Biochemist: The target is CheY, a chemotaxis response regulator from Gracilibacillus, and the binder is a nanobody, numbered sequentially along its chain rather than by an antibody scheme.

The target sequence is MKKTVIIADDSRFMRHWLKQTIEKHHYLVIAEASTGLESIKAYQQHKPDIIILDIIMPKSNGLDALKKIKGLDPCANVIMVSSLATHDNVTRALHHGAKDFIIKPHFHNLIQIMDNIFD

The starting nanobody is EVQLLESGGGLVQPGGSLRLSCAASGRTSRIRAMGWFRQAPGKGREFVATIAWGIDFTYYGDSVKGRFTISRDNSKNTAYLQMNSLRAEDTAVYYCAAAKGLPALFHSPEGYAYWGQGTQVTVSS

Predicted starting complex, target first:
Amino acid sequence: MKKTVIIADDSRFMRHWLKQTIEKHHYLVIAEASTGLESIKAYQQHKPDIIILDIIMPKSNGLDALKKIKGLDPCANVIMVSSLATHDNVTRALHHGAKDFIIKPHFHNLIQIMDNIFD
Amino acid sequence: EVQLLESGGGLVQPGGSLRLSCAASGRTSRIRAMGWFRQAPGKGREFVATIAWGIDFTYYGDSVKGRFTISRDNSKNTAYLQMNSLRAEDTAVYYCAAAKGLPALFHSPEGYAYWGQGTQVTVSS
């Protein structure tokens, strides 16, 4: 049975690319979000096995969405994505319970990171 | 399975330096972070340092910050701990540890799935 994924990123092209990549590997993207608020709502509605969550989205902050999702579900598996892995951003993401962190556009480790969650 | 092998421990005078190595073997593609913990006689394990695989991230325990530097060599699947300005209080068995995901609490042993056998560091005047 495939593990389910939500992708939260404001870029339609990034969401399309991620979906194509993920669905080649026994994962199913069951919802997409383009804002932090949408990501929280989608998480509550679908309860995915993984949510991939961009830190920087217009009019929203992915770190705030991470905090809310982990508050609603402490077992949530959240992988953070960012164009910039500053020490502060990585530290804050891990502090708030993110499972892992990826720097755009270096997604070559994404599938291994996802697989490690269920190992 | 991942196996970790520490080396580079030994006896050194206060103010001296040592470099520890931790070589990973087996299913090393699963490693997302490597680090060191240390245990002095009669004490619990103390976090020393960790380095992430695939991002530029390091984190240090307060007692070693500024004196120790963690680094890695991806081609050898090896992490290094450069220990400078050593003090008697640094005397301990140093354990290498590896995590399958970036630990939520990287100073907590529970975040690390694989452990080495340890290498002794003794700092004596």

Where is the site?

Structural biologist: It spans two target helices, one bearing H87, V90, T91, L94 and H95, the other I113 and N116. Between them lie K99 and a strand with D100, F101 and I103. All structures and binding outcomes here are computed, not measured.

Biochemist: How does the nanobody sit there?

Structural biologist: In CDR1, R30 and R32 form salt bridges with target D119 and D100, respectively. In CDR2, I55 meets target I103, and F57 lies against H87 and V90. In CDR3, L102 and F106 share target L94.

Biochemist: Each candidate changes the parent, the best nanobody so far. After L102F, does it attach better?

Structural biologist: No, it is predicted to attach less well. The leucine rests against target L94 and D100, whereas the phenylalanine candidate has no reliable docked position. Both are hydrophobic, so a rigid ring may simply be the wrong shape.

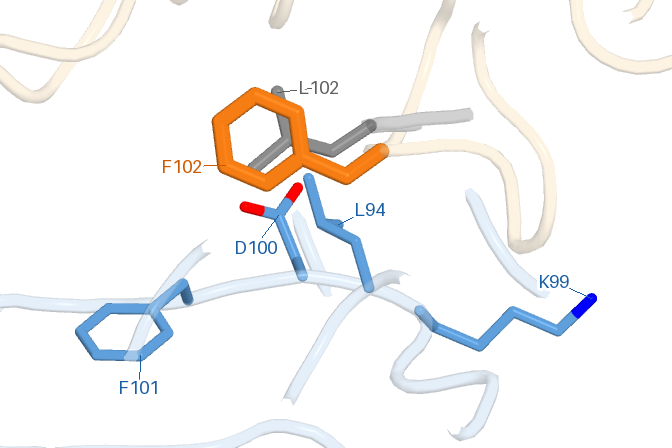
L102F near target L94, K99, D100 and F101, with the old side chain gray, the new one orange and target residues blue. These views use one predicted model apiece and draw its polar contacts as dashes; the description keeps to bonds found in a majority of the models.

Biochemist: Is P103N, in CDR3, an improvement?

Structural biologist: Yes, a predicted improvement, and it becomes the parent. Proline only grazes target L94, while asparagine also brushes A98 and K99. Binder F57 gains contact with T91, although R30 loses its packing against D119 and L102 its packing against D100. Removing proline frees the backbone, which may let the loop settle better.

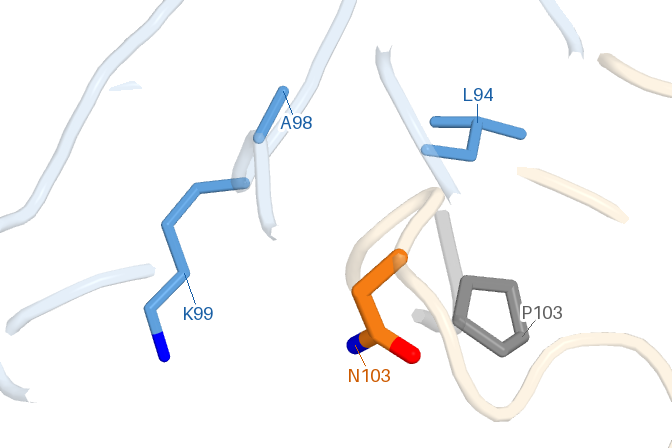
P103N beside target L94, A98 and K99.

Biochemist: Give me a call on L102K with F106W: keep, cut or indifferent?

Structural biologist: Cut; predicted binding worsens greatly. In the parent, L102 touches target L94 and makes a backbone hydrogen bond with K99, while F106 covers L94 and H95. The candidate has no dependable pose. Either added charge or added bulk could disturb that patch, and the pair cannot tell us which.

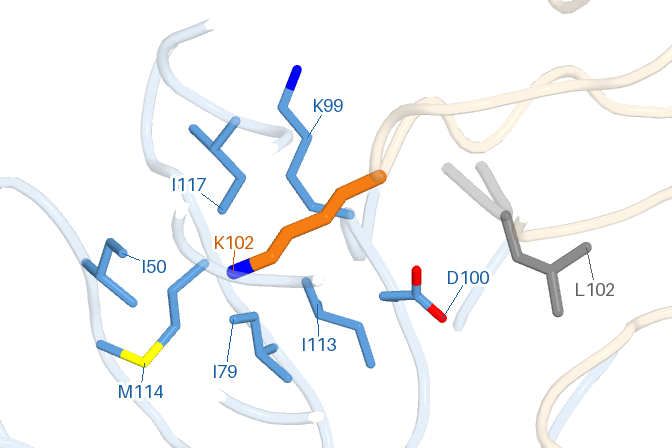
L102K, with the variant laid onto the parent's pose, near target K99, D100, I113 and I117.

Biochemist: Does F106L alone make it attach better?

Structural biologist: No, it is predicted to attach far less well. The phenylalanine ring lies against target L94 and H95, and with leucine no convincing complex emerges. I infer that this spot needs a broad, flat face that a smaller, branched side chain cannot supply.

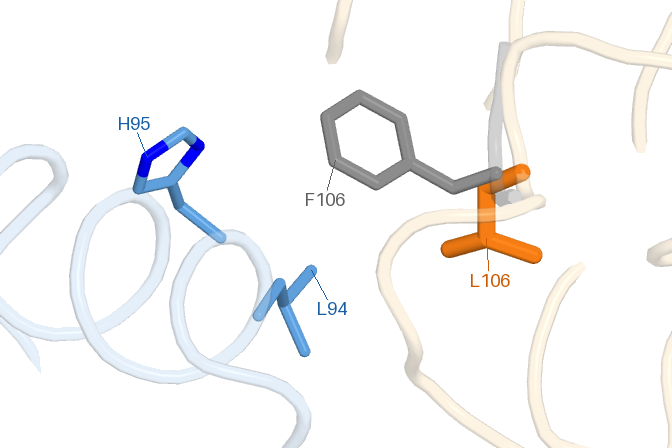
F106L beside target L94 and H95.

Biochemist: Does R32K, in CDR1, improve binding?

Structural biologist: No, the prediction is a large regression. Arginine forms a salt bridge with target D100, hydrogen-bonds to the F101 backbone and leans on I113. The lysine candidate cannot be placed reliably. Lysine keeps the charge, so arginine's reach and its flat group of several hydrogen-bond donors probably matter too.

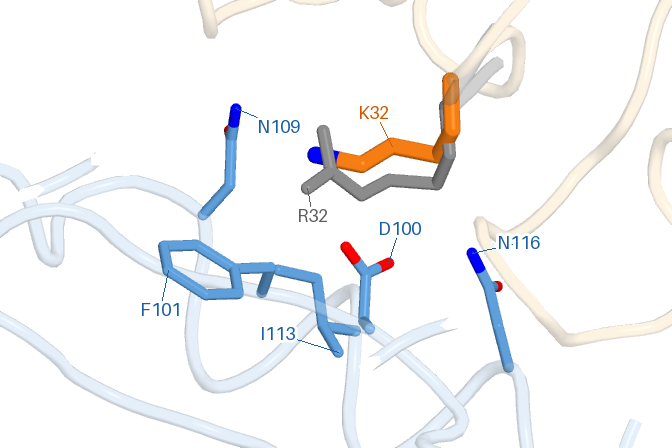
R32K among target D100, F101, I113 and N116.

Biochemist: What is your call on R32I?

Structural biologist: Cut; modelled binding is far worse, with no trustworthy pose. Isoleucine might suit target I113 chemically, but it is short and offers neither the salt bridge to D100 nor the hydrogen bond to F101.

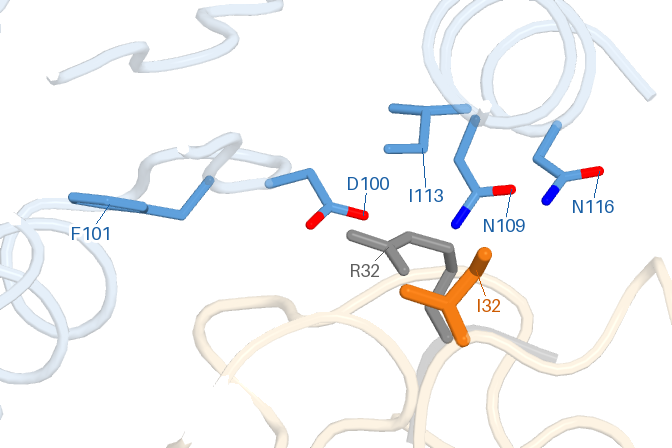
R32I among target D100, F101, I113 and N116.

Biochemist: With L102Y, does the nanobody hold on better?

Structural biologist: No, its predicted hold is much weaker. Leucine's contact with target L94 and backbone bond to K99 give way to an uncertain placement. As with phenylalanine, the ring may fit poorly where the loop runs so close to the target.

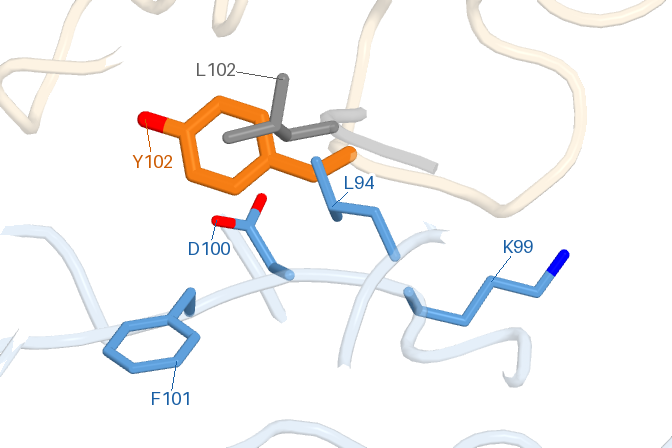
L102Y near target L94, K99, D100 and F101.

Biochemist: Is I55R, in CDR2, an improvement?

Structural biologist: No, a large predicted regression. Isoleucine nestles against target V90, F101 and I103, all hydrophobic, and the arginine candidate finds no dependable arrangement. Burying a long, charged side chain there is likely to be costly.

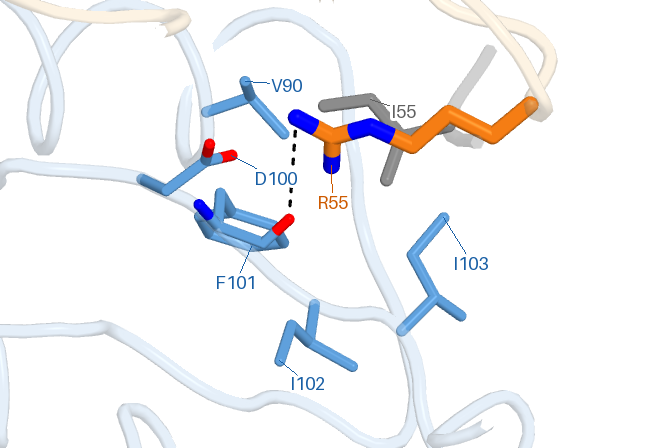
I55R near target V90, F101 and I103.

Biochemist: Keep, cut or indifferent on the binder's G101H, in CDR3?

Structural biologist: Indifferent; predicted binding is about flat, so the parent stays. Glycine just skims target K99 and D100. Histidine reaches K99, N116 and I117 and hydrogen-bonds to the N116 backbone, but binder L102 loses its backbone bond with K99. The gains and the loss may cancel.

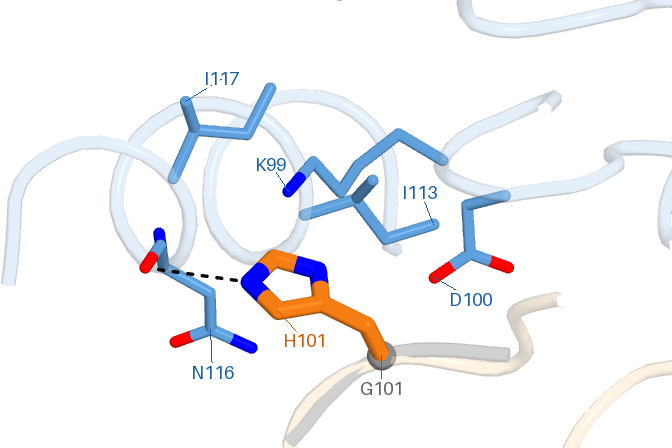
G101H among target K99, D100, N116 and I117.

Biochemist: Does N103R with F106W attach better?

Structural biologist: No, it is predicted to attach less well. In place of asparagine's light contacts, arginine brings a positive charge close to target K99. Tryptophan retains L94 but loses H95. Binder L102 gains contact with D100 and A104 with H95, while R30 loses its backbone bond to N116. Charge repulsion is plausible, but neither replacement is isolated.

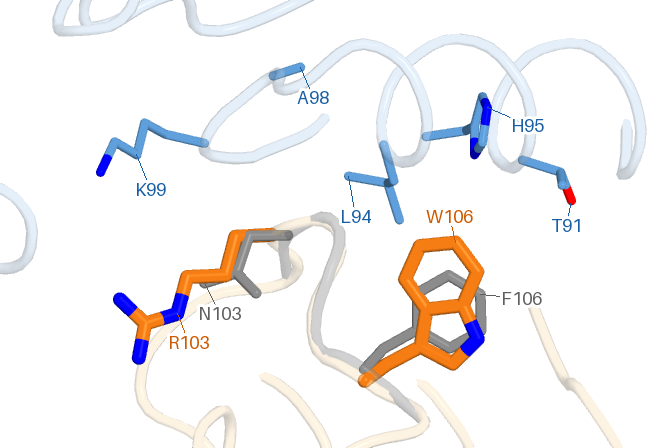
N103R and F106W near target L94, H95, A98 and K99.

Biochemist: Does L105V with A113G, both in the binder's CDR3, represent an improvement?

Structural biologist: Yes, a predicted improvement, and both enter the parent. Neither position contacts the target consistently, before or after. Elsewhere, binder L102 regains contact with D100 and N103 forms a backbone hydrogen bond with K99, while Y59 loses contact with H87. The smaller side chains may let the loop adjust, though neither can be credited alone.

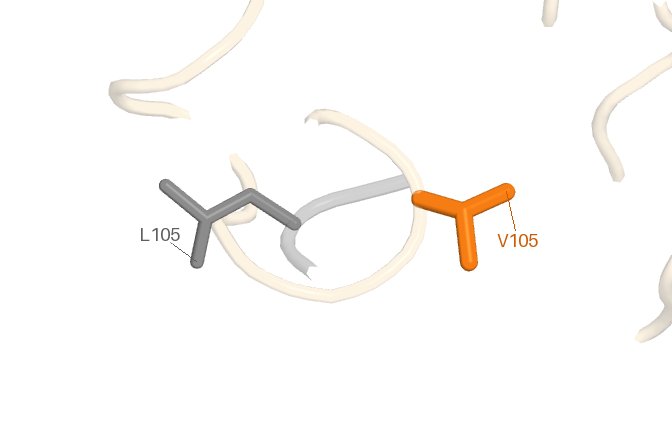
L105V, with no target residue close enough to be drawn.

Biochemist: On this parent, what is the call on R32K?

Structural biologist: Cut; predicted binding again falls sharply. Arginine still pairs with target D100 and touches I113, and lysine again leaves the pose unresolved. The altered CDR3 does not appear to relax this requirement.

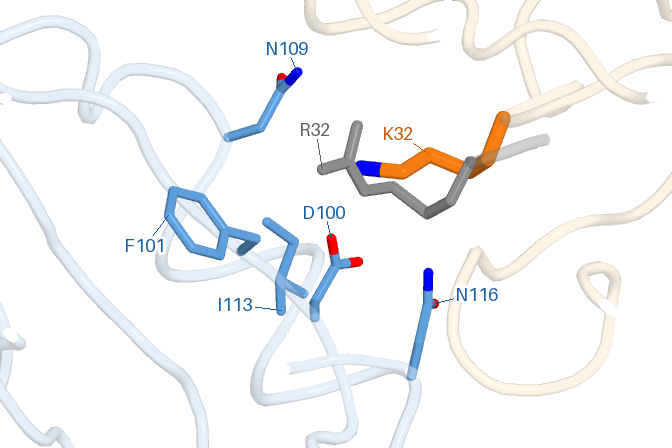
R32K in the updated parent, near target D100, F101 and I113.

Biochemist: Does R32L make it attach better?

Structural biologist: No, it is expected to attach far less well, and no credible complex forms. Like isoleucine, leucine cannot pair with target D100. With the lysine result, this suggests that neither hydrophobicity nor charge alone can stand in for arginine.

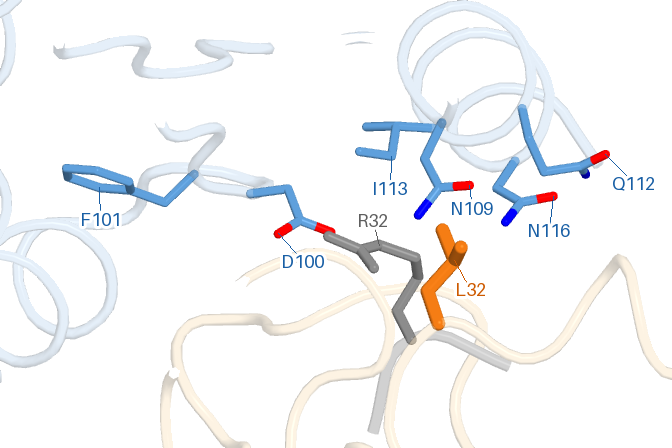
R32L near target D100, F101, Q112 and I113.

Biochemist: Is S29N, in CDR1, an improvement?

Structural biologist: No; predicted binding is neither better nor worse, and serine stays. Serine hardly reaches target Q112, whereas asparagine hydrogen-bonds to it. Such a bond at the edge of the site may merely replace one with water.

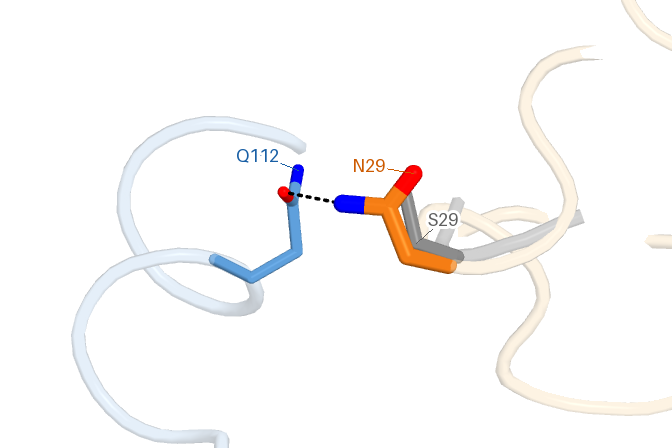
S29N beside target Q112.

Biochemist: Give me a call on L102D with F106Q.

Structural biologist: Cut; computed binding is far worse, with no settled pose. The parent's L102 touches target L94 and D100 and bonds to the K99 backbone, while F106 covers L94 and H95. The pair removes two hydrophobic partners of L94 and could put a negative charge beside D100. Their separate effects are unknown.

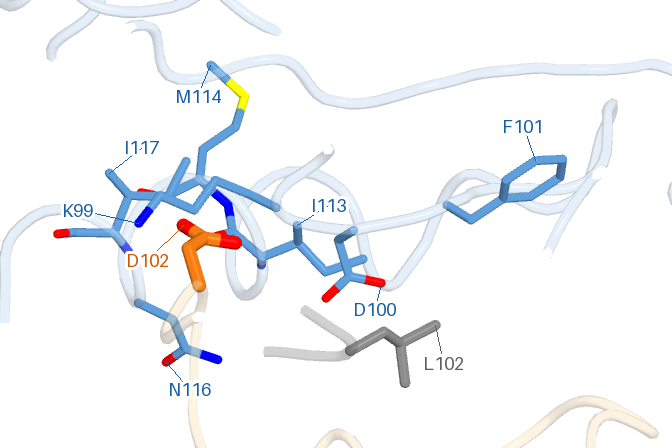
L102D, with the variant laid onto the parent's pose, near target K99, D100, F101 and I113.

Biochemist: After S108F, in CDR3, does it attach better?

Structural biologist: Yes, it is predicted to attach better, and this becomes the parent. Neither serine nor phenylalanine makes lasting contact with the target, so the contacts do not explain the gain. An effect on the loop's own shape is only a guess.

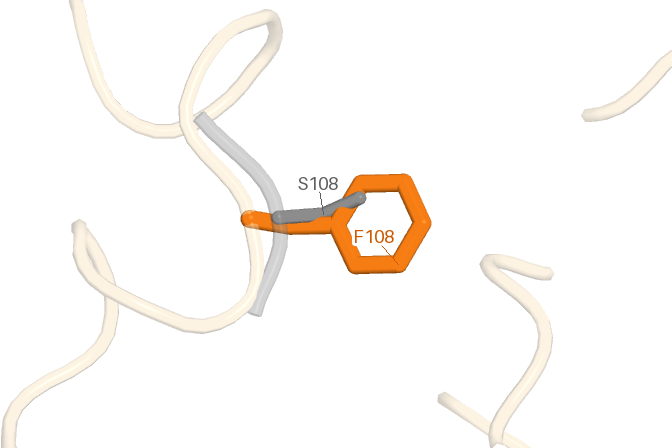
S108F, with no target residue near enough to be drawn.

Biochemist: Is L102F an improvement on this parent?

Structural biologist: No, a large predicted regression. Leucine fits against target L94 and D100 with its backbone bonded to K99, and phenylalanine again yields no reliable placement. The changes elsewhere in CDR3 do not seem to make room for a ring.

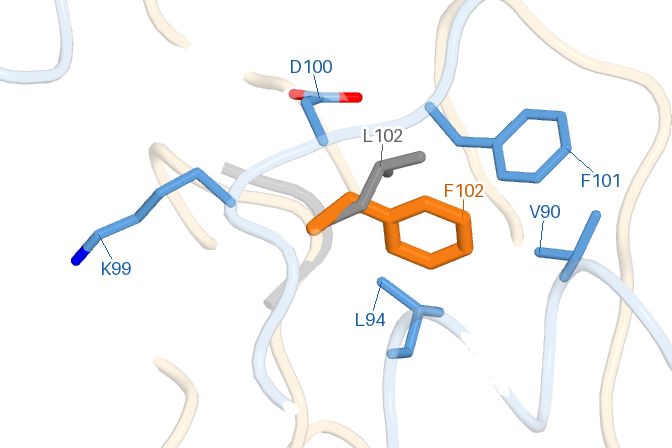
L102F in the updated parent, near target V90, L94, K99 and D100.

Biochemist: Which design comes out best overall?

Structural biologist: The one carrying P103N, L105V, A113G and S108F. It is predicted to bind far better than the start, with moderate confidence in the interface. In this complex, binder V105 also touches target L94.

Its sequence is EVQLLESGGGLVQPGGSLRLSCAASGRTSRIRAMGWFRQAPGKGREFVATIAWGIDFTYYGDSVKGRFTISRDNSKNTAYLQMNSLRAEDTAVYYCAAAKGLNAVFHFPEGYGYWGQGTQVTVSS

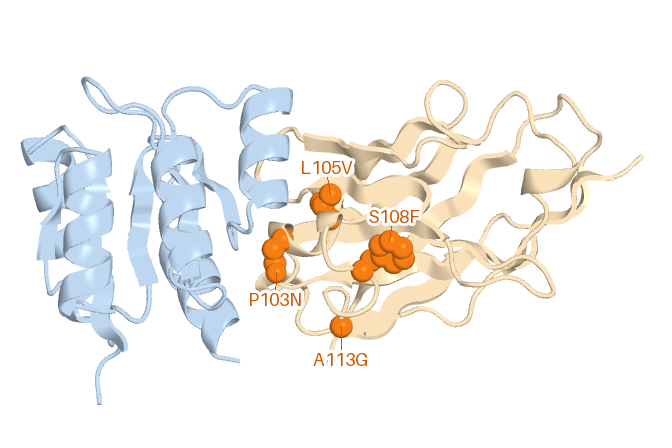
The whole final complex, with the target pale blue, the binder pale orange and side chains that differ from the start as orange spheres.

Biochemist: What does this target want from a binder?

Structural biologist: The predictions favor arginine at binder position 32, paired with target D100, and isoleucine at 55 against V90 and I103. They favor leucine at 102 and phenylalanine at 106 around target L94, with asparagine at 103 and backbone hydrogen bonds from 102 and 103 to K99. Binder R30, F57, T58 and K100 complete the interface, though no replacement tests them.

They disfavor lysine or aliphatic side chains at 32, arginine at 55, rings at 102 and leucine at 106. Charge at 102 or 103 and tryptophan or glutamine at 106 look unpromising, but appear only in pairs. Extra contacts from 29 or 101 bring no predicted gain. The predictions favor preserving the main contacts and adjusting the CDR3 residues around them.